# Nanobody variants against a thioredoxin-like fold protein

The target is a thioredoxin-like fold domain-containing protein from Enterococcaceae.

Target sequence: MDISVIKPEFVNDLNGIKIGSNQAPKKIIEFMNLRCPFCKQWFEDSQELLTKAVIEGKVQRIIKLLDKDKESLQRGNIMHEYISDDSEKALQQIQQVYASQENWKELSLEQVANYAEKTLQLEQQPNQNLQQEIRNEADQANIKFVPTILVDDFIFNESVTQDELKEYLSL

Starting nanobody, numbered sequentially along its chain: QVQLVESGGALVQPGGSLRLSCAASGFTINNGIARWYRQAPGKEREWVAGMMTGLERSSYEDSVKGRFTISRDDARNTVYLQMNSLKPEDTAVYYCNVDKYRQYWGQGTQVTVSS

Folding the sequences together gives this model.
């Protein structure tokens, strides 16, 4: 990932699913798509460290679910419509969606919606304004790949080590 | 009306136990983050224990691990802190915090560990 082309001044800490205190000393901004296997890897690999940091009040997570035009990732765009705007519920649902990814990742768009509703028992809750704001934000910041994660001046992807992640978050 | 109310603080001898309660009204604690903080005289408020109720995950400050346990009772809409093997350095005002949509704070309950 060439981070030199990313313009972090266009990334805000207002839009997205916010988990933890707005007054936390560190914020981690996570551009993700729910169908992306590397986003699943990032989410699962970082879950223990970030959950502890959020519980301690040291970190706020800001998850930005990014709709993508790539055919495979459009399945994730469908799943994004089933994530609650209640932050703690949203985090539980994202975990559920990633954990089941192998079951729905190759389904048609209609079948993905049915899977969300019937198997995962999720409720459709689209927020078109937020979805468009996140897409515009990613375009302005020149963020083309998921996952893209930002902490202060550090920009990275799922390949970050646990030691590096701790360092960036001052943990 | 939204509030958190702590109770259970007391004077106890070293080695003793206490259970603190934090009752929430006006909102439900499920799918939120519950935390306990404490503040000793002349010191900054410090985090003690917390849990994410939606993920059923808990974490503890190193000096209380193995002695303190955070838990919840959804039916009573209450968070607990079970404090065992209490030491004089645990003396503080204990505050409950719940983070759900916004942060809610209680007014605190005094724990004193002394001979």
């Amino acid at each position: 990932m060439d981070i030199s082309v990313i313009k972090p001044e266009f990334v805000n800490d207002l839009n997205g699913i916010k988990i933890g205190s707005n007054q936390a000393p560190k914020k981690i901004i996570e551009f993700m798509n729910l169908r992306c296997p590397f986003c699943k890897q990032w989410f699962e690999d970082s879950q223990e460290l970030l959950t502890k940091a959020v519980i301690e009040g040291k970190v706020q997570r800001i998850i930005k679910l990014l709709d993508k035009d790539k055919e495979s990732l459009q399945r994730g765009n469908i799943m994004h419509e089933y994530i609650s705007d209640d932050s703690e519920k949203a985090l539980q649902q994202i975990q559920q969606v990633y954990a089941s990814q192998e079951n729905w990742k190759e389904l048609s768009l209609e079948q993905v919606a049915n899977y969300a509703e019937k198997t995962l028992q999720l409720e459709q809750q689209p927020n078109q304004n937020l979805q468009q704001e996140i897409r515009n934000e990613a375009d302005q910041a020149n963020i083309k790949f998921v996952p893209t994660i930002l902490v202060d001046d550090f920009i990275f992807n799922e390949s970050v080590t646990q030691d590096e992640l701790k360092e960036y978050l001052s943990l | 009306q939204v509030q958190l109310v702590e109770s259970g603080g007391a004077l106890v001898q070293p080695g003793g136990s206490l259970r603190l309660s934090c009752a929430a009204s006006g909102f439900t604690i499920n799918n939120g983050i519950a935390r306990w903080y404490r503040q000793a005289p002349g010191k900054e408020r410090e985090w003690v224990a917390g849990m994410m109720t939606g993920l059923e995950r808990s974490s503890y400050e190193d000096s209380v691990k193995g002695r303190f346990t955070i838990s919840r009772d959804d039916a009573r809409n209450t968070v607990y802190l079970q404090m065992n093997s209490l030491k004089p350095e645990d003396t503080a005002v204990y505050y409950c915090n719940v983070d759900k949509y916004r942060q809610y704070w209680g007014q605190g309950t005094q724990v004193t560990v002394s001979s």

All structures and binding outcomes here are computed predictions, not measurements.

## The CDR loops near the target's Ser21 and Ile55

Problem: In the starting design, the first parent, the binder's Ile33 grazes the target's Gly20, Val54, Ile55 and Glu88, and its Tyr101 hydrogen-bonds to target Asp86. Does the I33L/Y101V variant enhance predicted binding?

Solution: No, it diminishes it. Leu33 packs against target Gly20 and Val54, while Val101 replaces the Asp86 bond with a backbone bond to target Asn22. Binder Arg35 also loses its bond to target Val54. Either mutation could be responsible.

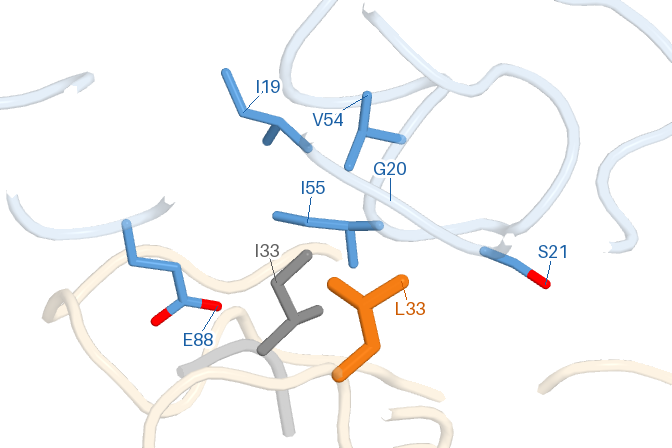
I33L beside target Gly20, Val54, Ile55 and Glu88, with the old side chain gray, the new one orange and the target's residues blue. In every panel, a dashed line is a polar contact in that particular model; some don't hold up in repeat predictions, and the text doesn't count them.

Problem: The binder's Asp99, in CDR3, hydrogen-bonds to the backbone of target Ser21. What is the likely effect of D99V?

Solution: Likely a large loss in binding, with no reliable pose. Valine's side chain cannot form that bond, which this parent may need to position CDR3.

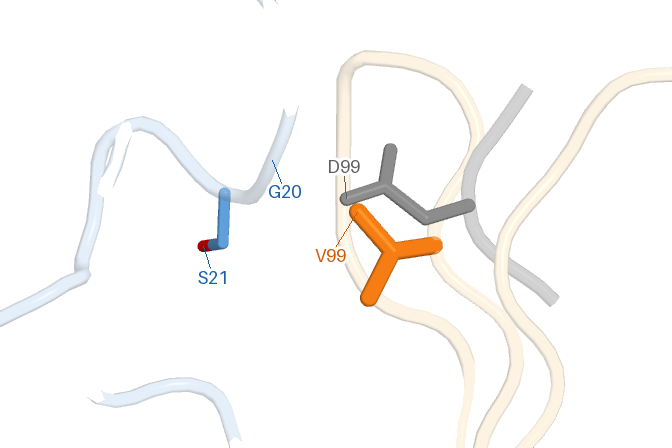
D99V beside target Gly20 and Ser21.

Problem: Does I33W, at the CDR1 position that brushes target Gly20 and Val54, weaken the modelled interaction?

Solution: Yes, severely. The variant cannot be placed with confidence, perhaps because the indole ring is too large for the space isoleucine occupies.

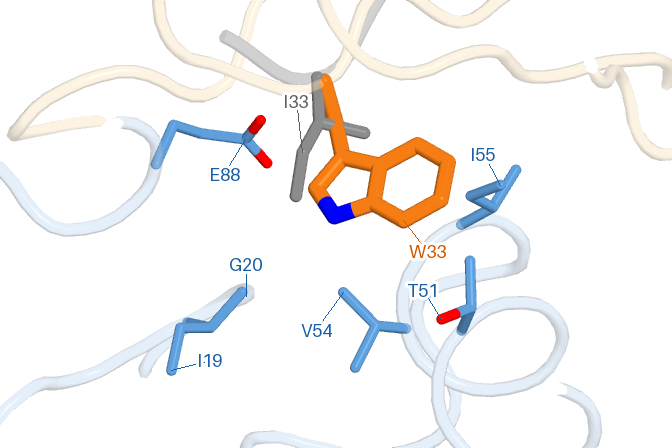
I33W overlaid on the parent's pose, near target Gly20, Val54, Ile55 and Glu88.

Problem: The binder's Met52, in CDR2, rests against Thr51, Val54 and Ile55 on a target helix. Does M52L lose or gain predicted affinity relative to the parent?

Solution: It loses affinity. Leu52 touches target Ile55 and Glu88 but gives up Thr51 and Val54. A shorter, branched chain probably follows the helix less well than flexible methionine.

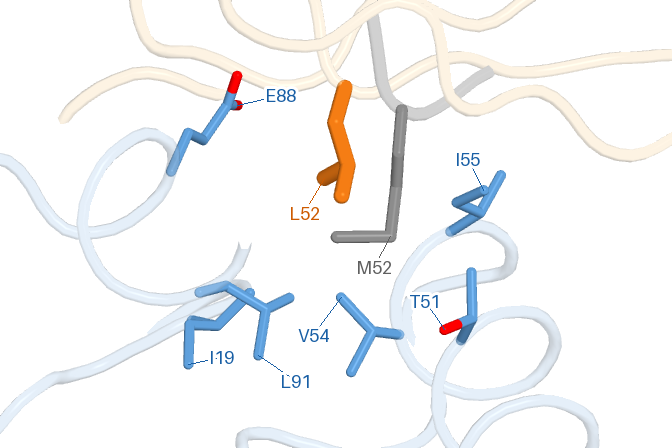
M52L among target Thr51, Val54, Ile55 and Glu88.

Problem: Suppose I33S replaces the binder's isoleucine, with its light contacts around target Val54 and Ile55. Would that be an upgrade for predicted binding?

Solution: No, a large downgrade, and no convincing pose emerges. Since both tryptophan and serine fare badly, the site seems to need a medium-sized hydrophobic residue, possibly to support the loop itself.

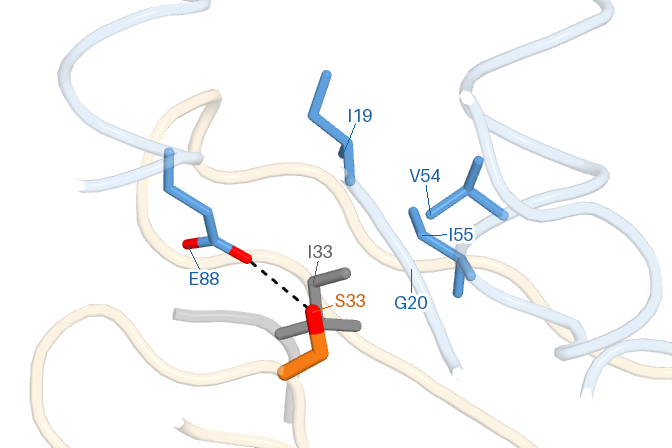
I33S near target Gly20, Val54, Ile55 and Glu88.

## CDR3 and CDR2 along the target's loop and helices

Problem: The binder's Gln103, in CDR3, hydrogen-bonds to target Ser21. Does Q103E weaken or strengthen predicted binding?

Solution: It strengthens it, and this variant becomes the parent. Glu103 keeps the bond, and its carboxylate may be a better acceptor than the amide. Elsewhere, the backbone of binder Gly32 gains a bond to target Glu88, and binder Leu55 packs against target Gln92.

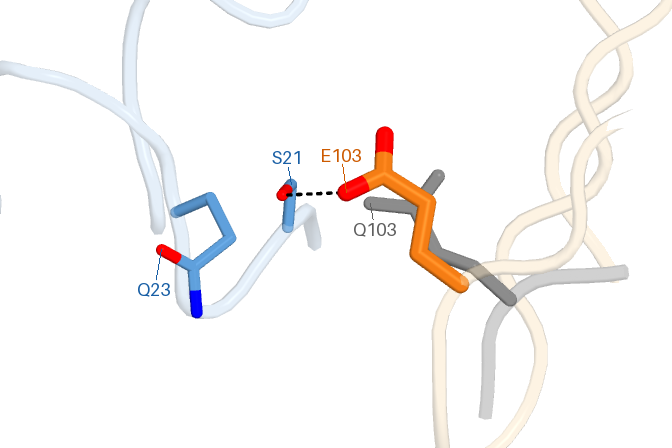
Q103E beside target Ser21 and Gln23.

Problem: The binder's Met52 now touches target Thr51, Val54, Ile55 and Glu88, and its Tyr101 still bonds to target Asp86. Is predicted binding enhanced by M52S/Y101R?

Solution: No, it is diminished. Ser52 hydrogen-bonds to Glu88 and touches Ile55 but no longer reaches Thr51 or Val54, and Arg101 finds no lasting partner. The lost packing, the lost Asp86 bond or both may account for the drop.

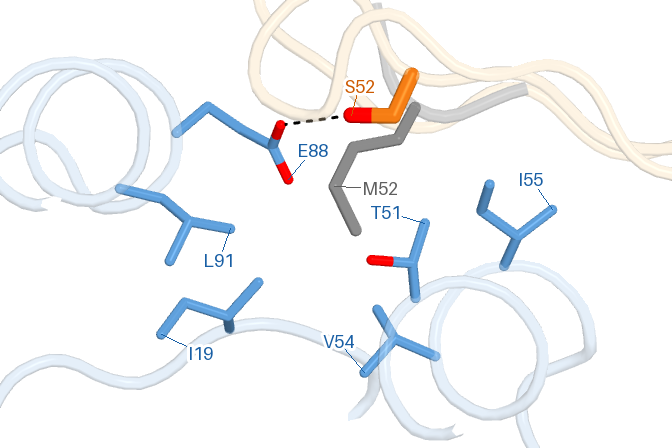
M52S among target Thr51, Val54, Ile55 and Glu88.

Problem: In the Glu103 parent, binder Asp99 still bonds to the backbone of target Ser21. What is D99V likely to do here?

Solution: Likely a large loss in binding. Val99 packs against target Gly20, but the Ser21 bond goes, as do those from binder Trp47 to target Ile55 and binder Tyr101 to target Asp86. This parent also appears to rely on Asp99 as an anchor.

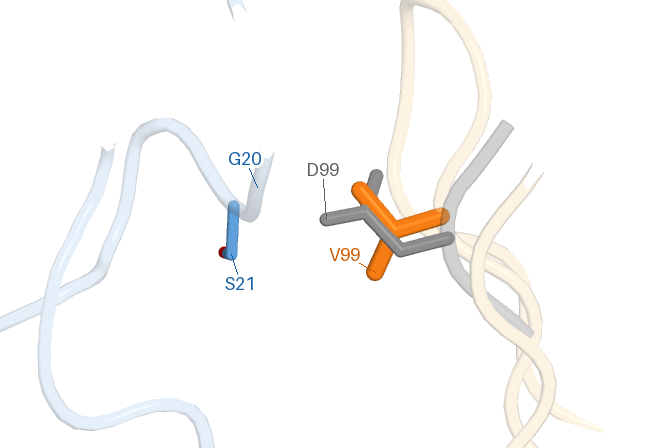
D99V next to target Gly20 and Ser21.

Problem: The binder's Arg57, in CDR2, leans on target Thr51. Does R57T weaken the modelled interaction?

Solution: No, it is essentially unaffected, and the parent keeps Arg57. Threonine makes the same contact, suggesting that arginine's length and charge add little here.

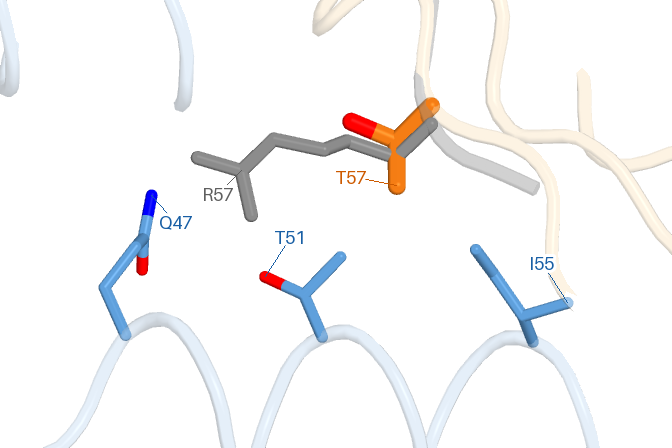
R57T near target Gln47, Thr51 and Ile55.

Problem: With D99L in place of the binder's aspartate that bonds to target Ser21, is affinity expected to rise or fall?

Solution: It is expected to fall. Leu99 packs against target Gly20 and Ser21, but binder Arg35, Trp47 and Gly54 lose bonds to target Val54, Ile55 and Glu88, respectively. In this parent, added packing apparently cannot replace the polar anchor.

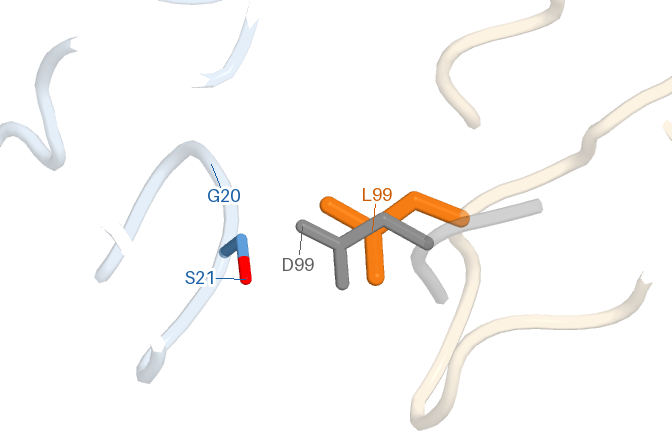
D99L beside target Gly20 and Ser21.

## Around the target's Glu88 and its neighboring loops

Problem: The binder's Gly32 and Gly54 both hydrogen-bond to target Glu88 through their backbones. Would swapping in G32R/G54R be an upgrade for predicted binding?

Solution: Yes, an upgrade, and both mutations are carried forward. Arg54 keeps its backbone bond and packs along target Glu88 and Lys89, while Arg32 only skims Glu88. Binder Asn31 replaces Tyr101 as the partner of target Asp86. Positive charge may suit this acidic patch, though the two mutations' contributions cannot be separated.

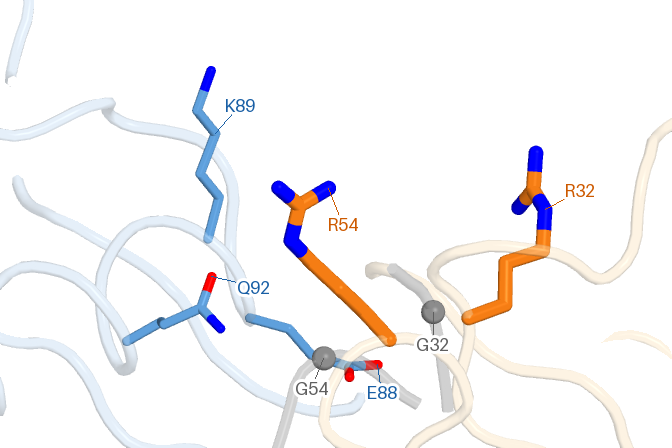
G32R/G54R near target Glu88, Lys89 and Gln92.

Problem: In the new parent, binder Met52 still spans target Thr51, Val54, Ile55 and Glu88. Does M52L weaken or strengthen modelled binding now?

Solution: It weakens it greatly. Leucine again retains only Ile55 and Glu88, and binder Tyr101 loses touch with target Lys18 and Asn22. Methionine's reach probably helps seat the whole binder.

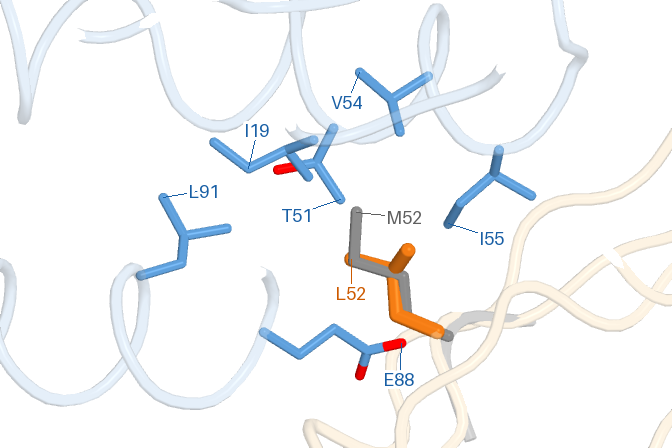
M52L near target Thr51, Val54, Ile55 and Glu88.

Problem: With Arg32 and Arg54 in place, binder Asp99 packs against target Ser21 and bonds to its backbone. Does D99V enhance predicted binding?

Solution: Yes, it enhances it, and this variant becomes the parent. Val99 keeps the Ser21 packing, binder Arg54 gains a hydrogen bond to target Gln92, and binder Lys100 packs against target Ser87. The mutation that twice fared badly may help now because the arginine-bearing loops hold the pose, making the aspartate dispensable.

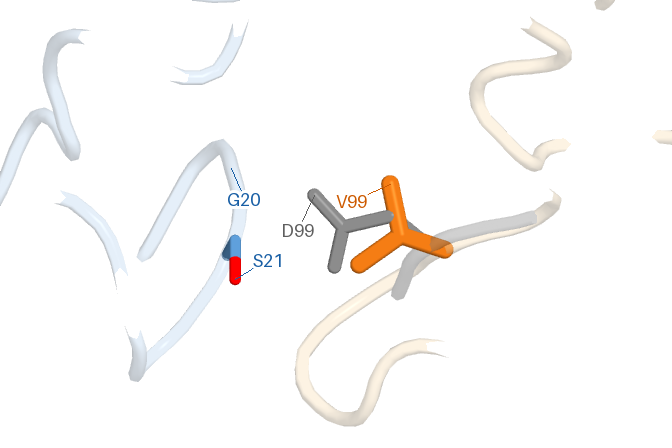
D99V alongside target Gly20 and Ser21.

Problem: The binder's Gly50 lies just within reach of target Ile55, and its Arg54 engages target Glu88, Lys89 and Gln92. What is the likely effect of G50F/R54Y?

Solution: Likely a large loss in binding, without a dependable pose. A ring at position 50 may crowd Ile55, or tyrosine may fail to reproduce arginine's contacts.

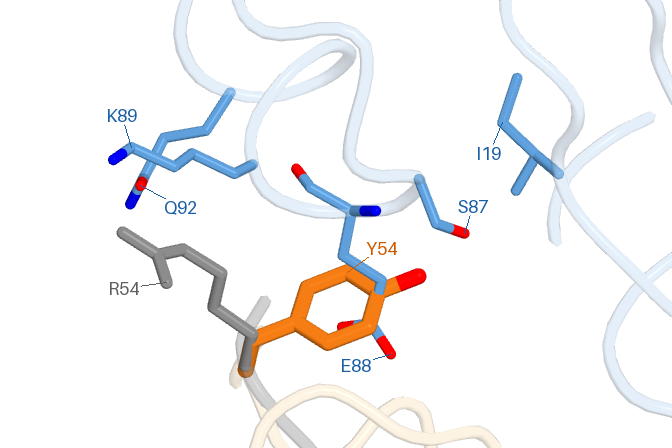
R54Y overlaid on the parent's pose, near target Ser87, Glu88, Lys89 and Gln92.

Problem: The binder's Arg32 makes only glancing contact with target Glu88. Does R32Q weaken the predicted interaction?

Solution: Yes, sharply. Gln32 gains a backbone bond to Glu88, but binder Lys100 loses its salt bridge to target Asp86, and both it and Tyr101 leave target Ser87. Arg32 may act indirectly, through its charge or by steadying CDR3.

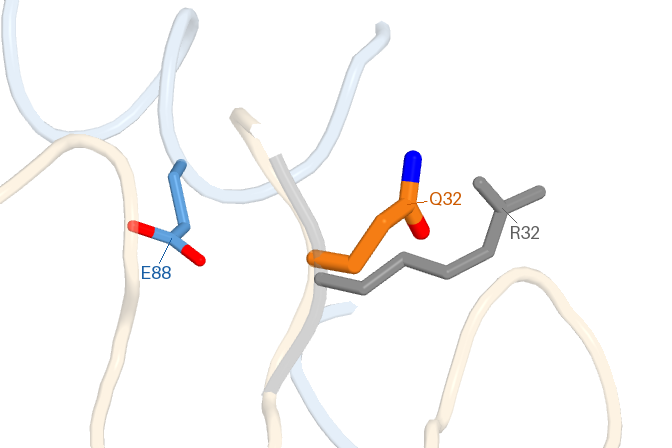
R32Q beside target Glu88.

Problem: The binder's Ile33 lightly touches target Gly20, Val54, Ile55 and Glu88, and its Thr53 grazes Glu88. Does I33F/T53G lose or gain predicted affinity?

Solution: It loses a great deal, and its placement is uncertain. An oversized ring at position 33 would fit the tryptophan result, but glycine could also loosen CDR2.

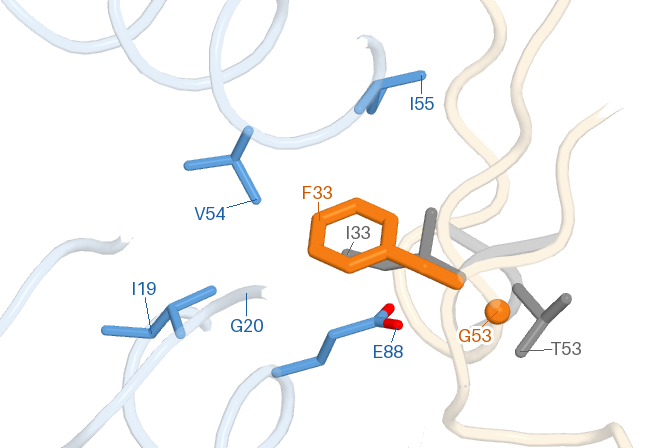
I33F/T53G overlaid on the parent's pose, near target Gly20, Val54, Ile55 and Glu88.

Problem: Suppose R32V replaces the binder's arginine that skims target Glu88. Would modelled binding be upgraded?

Solution: No, it is a large downgrade. Val32 skims Glu88 too, and binder Lys100 loses its packing on target Ser87. Such small contact changes do not explain the drop, although losing the positive charge, as with glutamine, might.

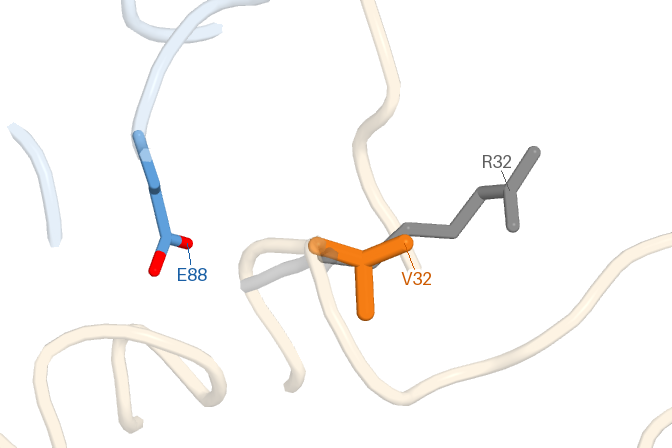
R32V beside target Glu88.

Problem: The binder's Met52 covers target Thr51, Val54, Ile55 and Glu88, and its Val99 rests on target Ser21. Does M52H/V99L weaken or strengthen predicted binding?

Solution: It weakens it greatly, leaving no trustworthy pose. A rigid, polar histidine may suit methionine's site poorly, but a contribution from Leu99 cannot be excluded.

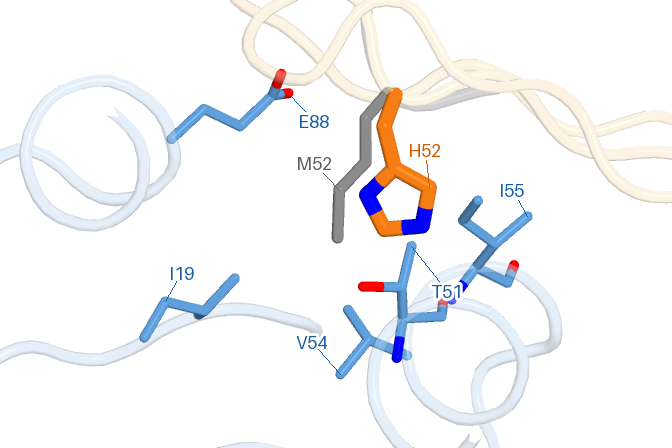
M52H overlaid on the parent's pose, among target Thr51, Val54, Ile55 and Glu88.

## The whole interface

The best design carries G32R/G54R/D99V/Q103E. It is predicted to bind far better than the starting nanobody, with a confidently modelled interface.

Final sequence: QVQLVESGGALVQPGGSLRLSCAASGFTINNRIARWYRQAPGKEREWVAGMMTRLERSSYEDSVKGRFTISRDDARNTVYLQMNSLKPEDTAVYYCNVVKYREYWGQGTQVTVSS

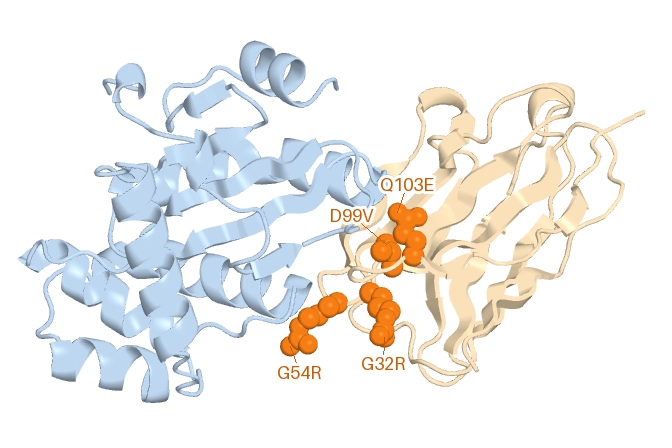
The final complex, with the target pale blue, the binder pale orange and the side chains that differ from the start as orange spheres.

On the target helix bearing Thr51, Val54, Ile55 and Glu56, the predictions favor a long, flexible hydrophobic side chain, as supplied by binder Met52. Binder Arg35 and Tyr37 add hydrogen bonds to that helix's backbone, and position 57 accepts arginine or threonine.

Around the target's acidic Asp86 and Glu88, they favor arginines at binder positions 32 and 54. Binder Leu55 packs against target Glu88, Leu91 and Gln92, while binder Asn31 and Lys100 pair with Asp86.

At the target's Ser21 loop, they favor glutamate at binder position 103, with Tyr101 contacting target Lys18 and Asn22. Position 99 depends on context: aspartate is preferred before the two arginines arrive, and valine afterward.

The predictions argue against replacing the binder's Met52, putting aromatic or small polar residues at position 33, or exchanging Arg32 for a neutral residue once it is in place. Ile33 and Arg32 hardly touch the target, yet both appear to matter greatly.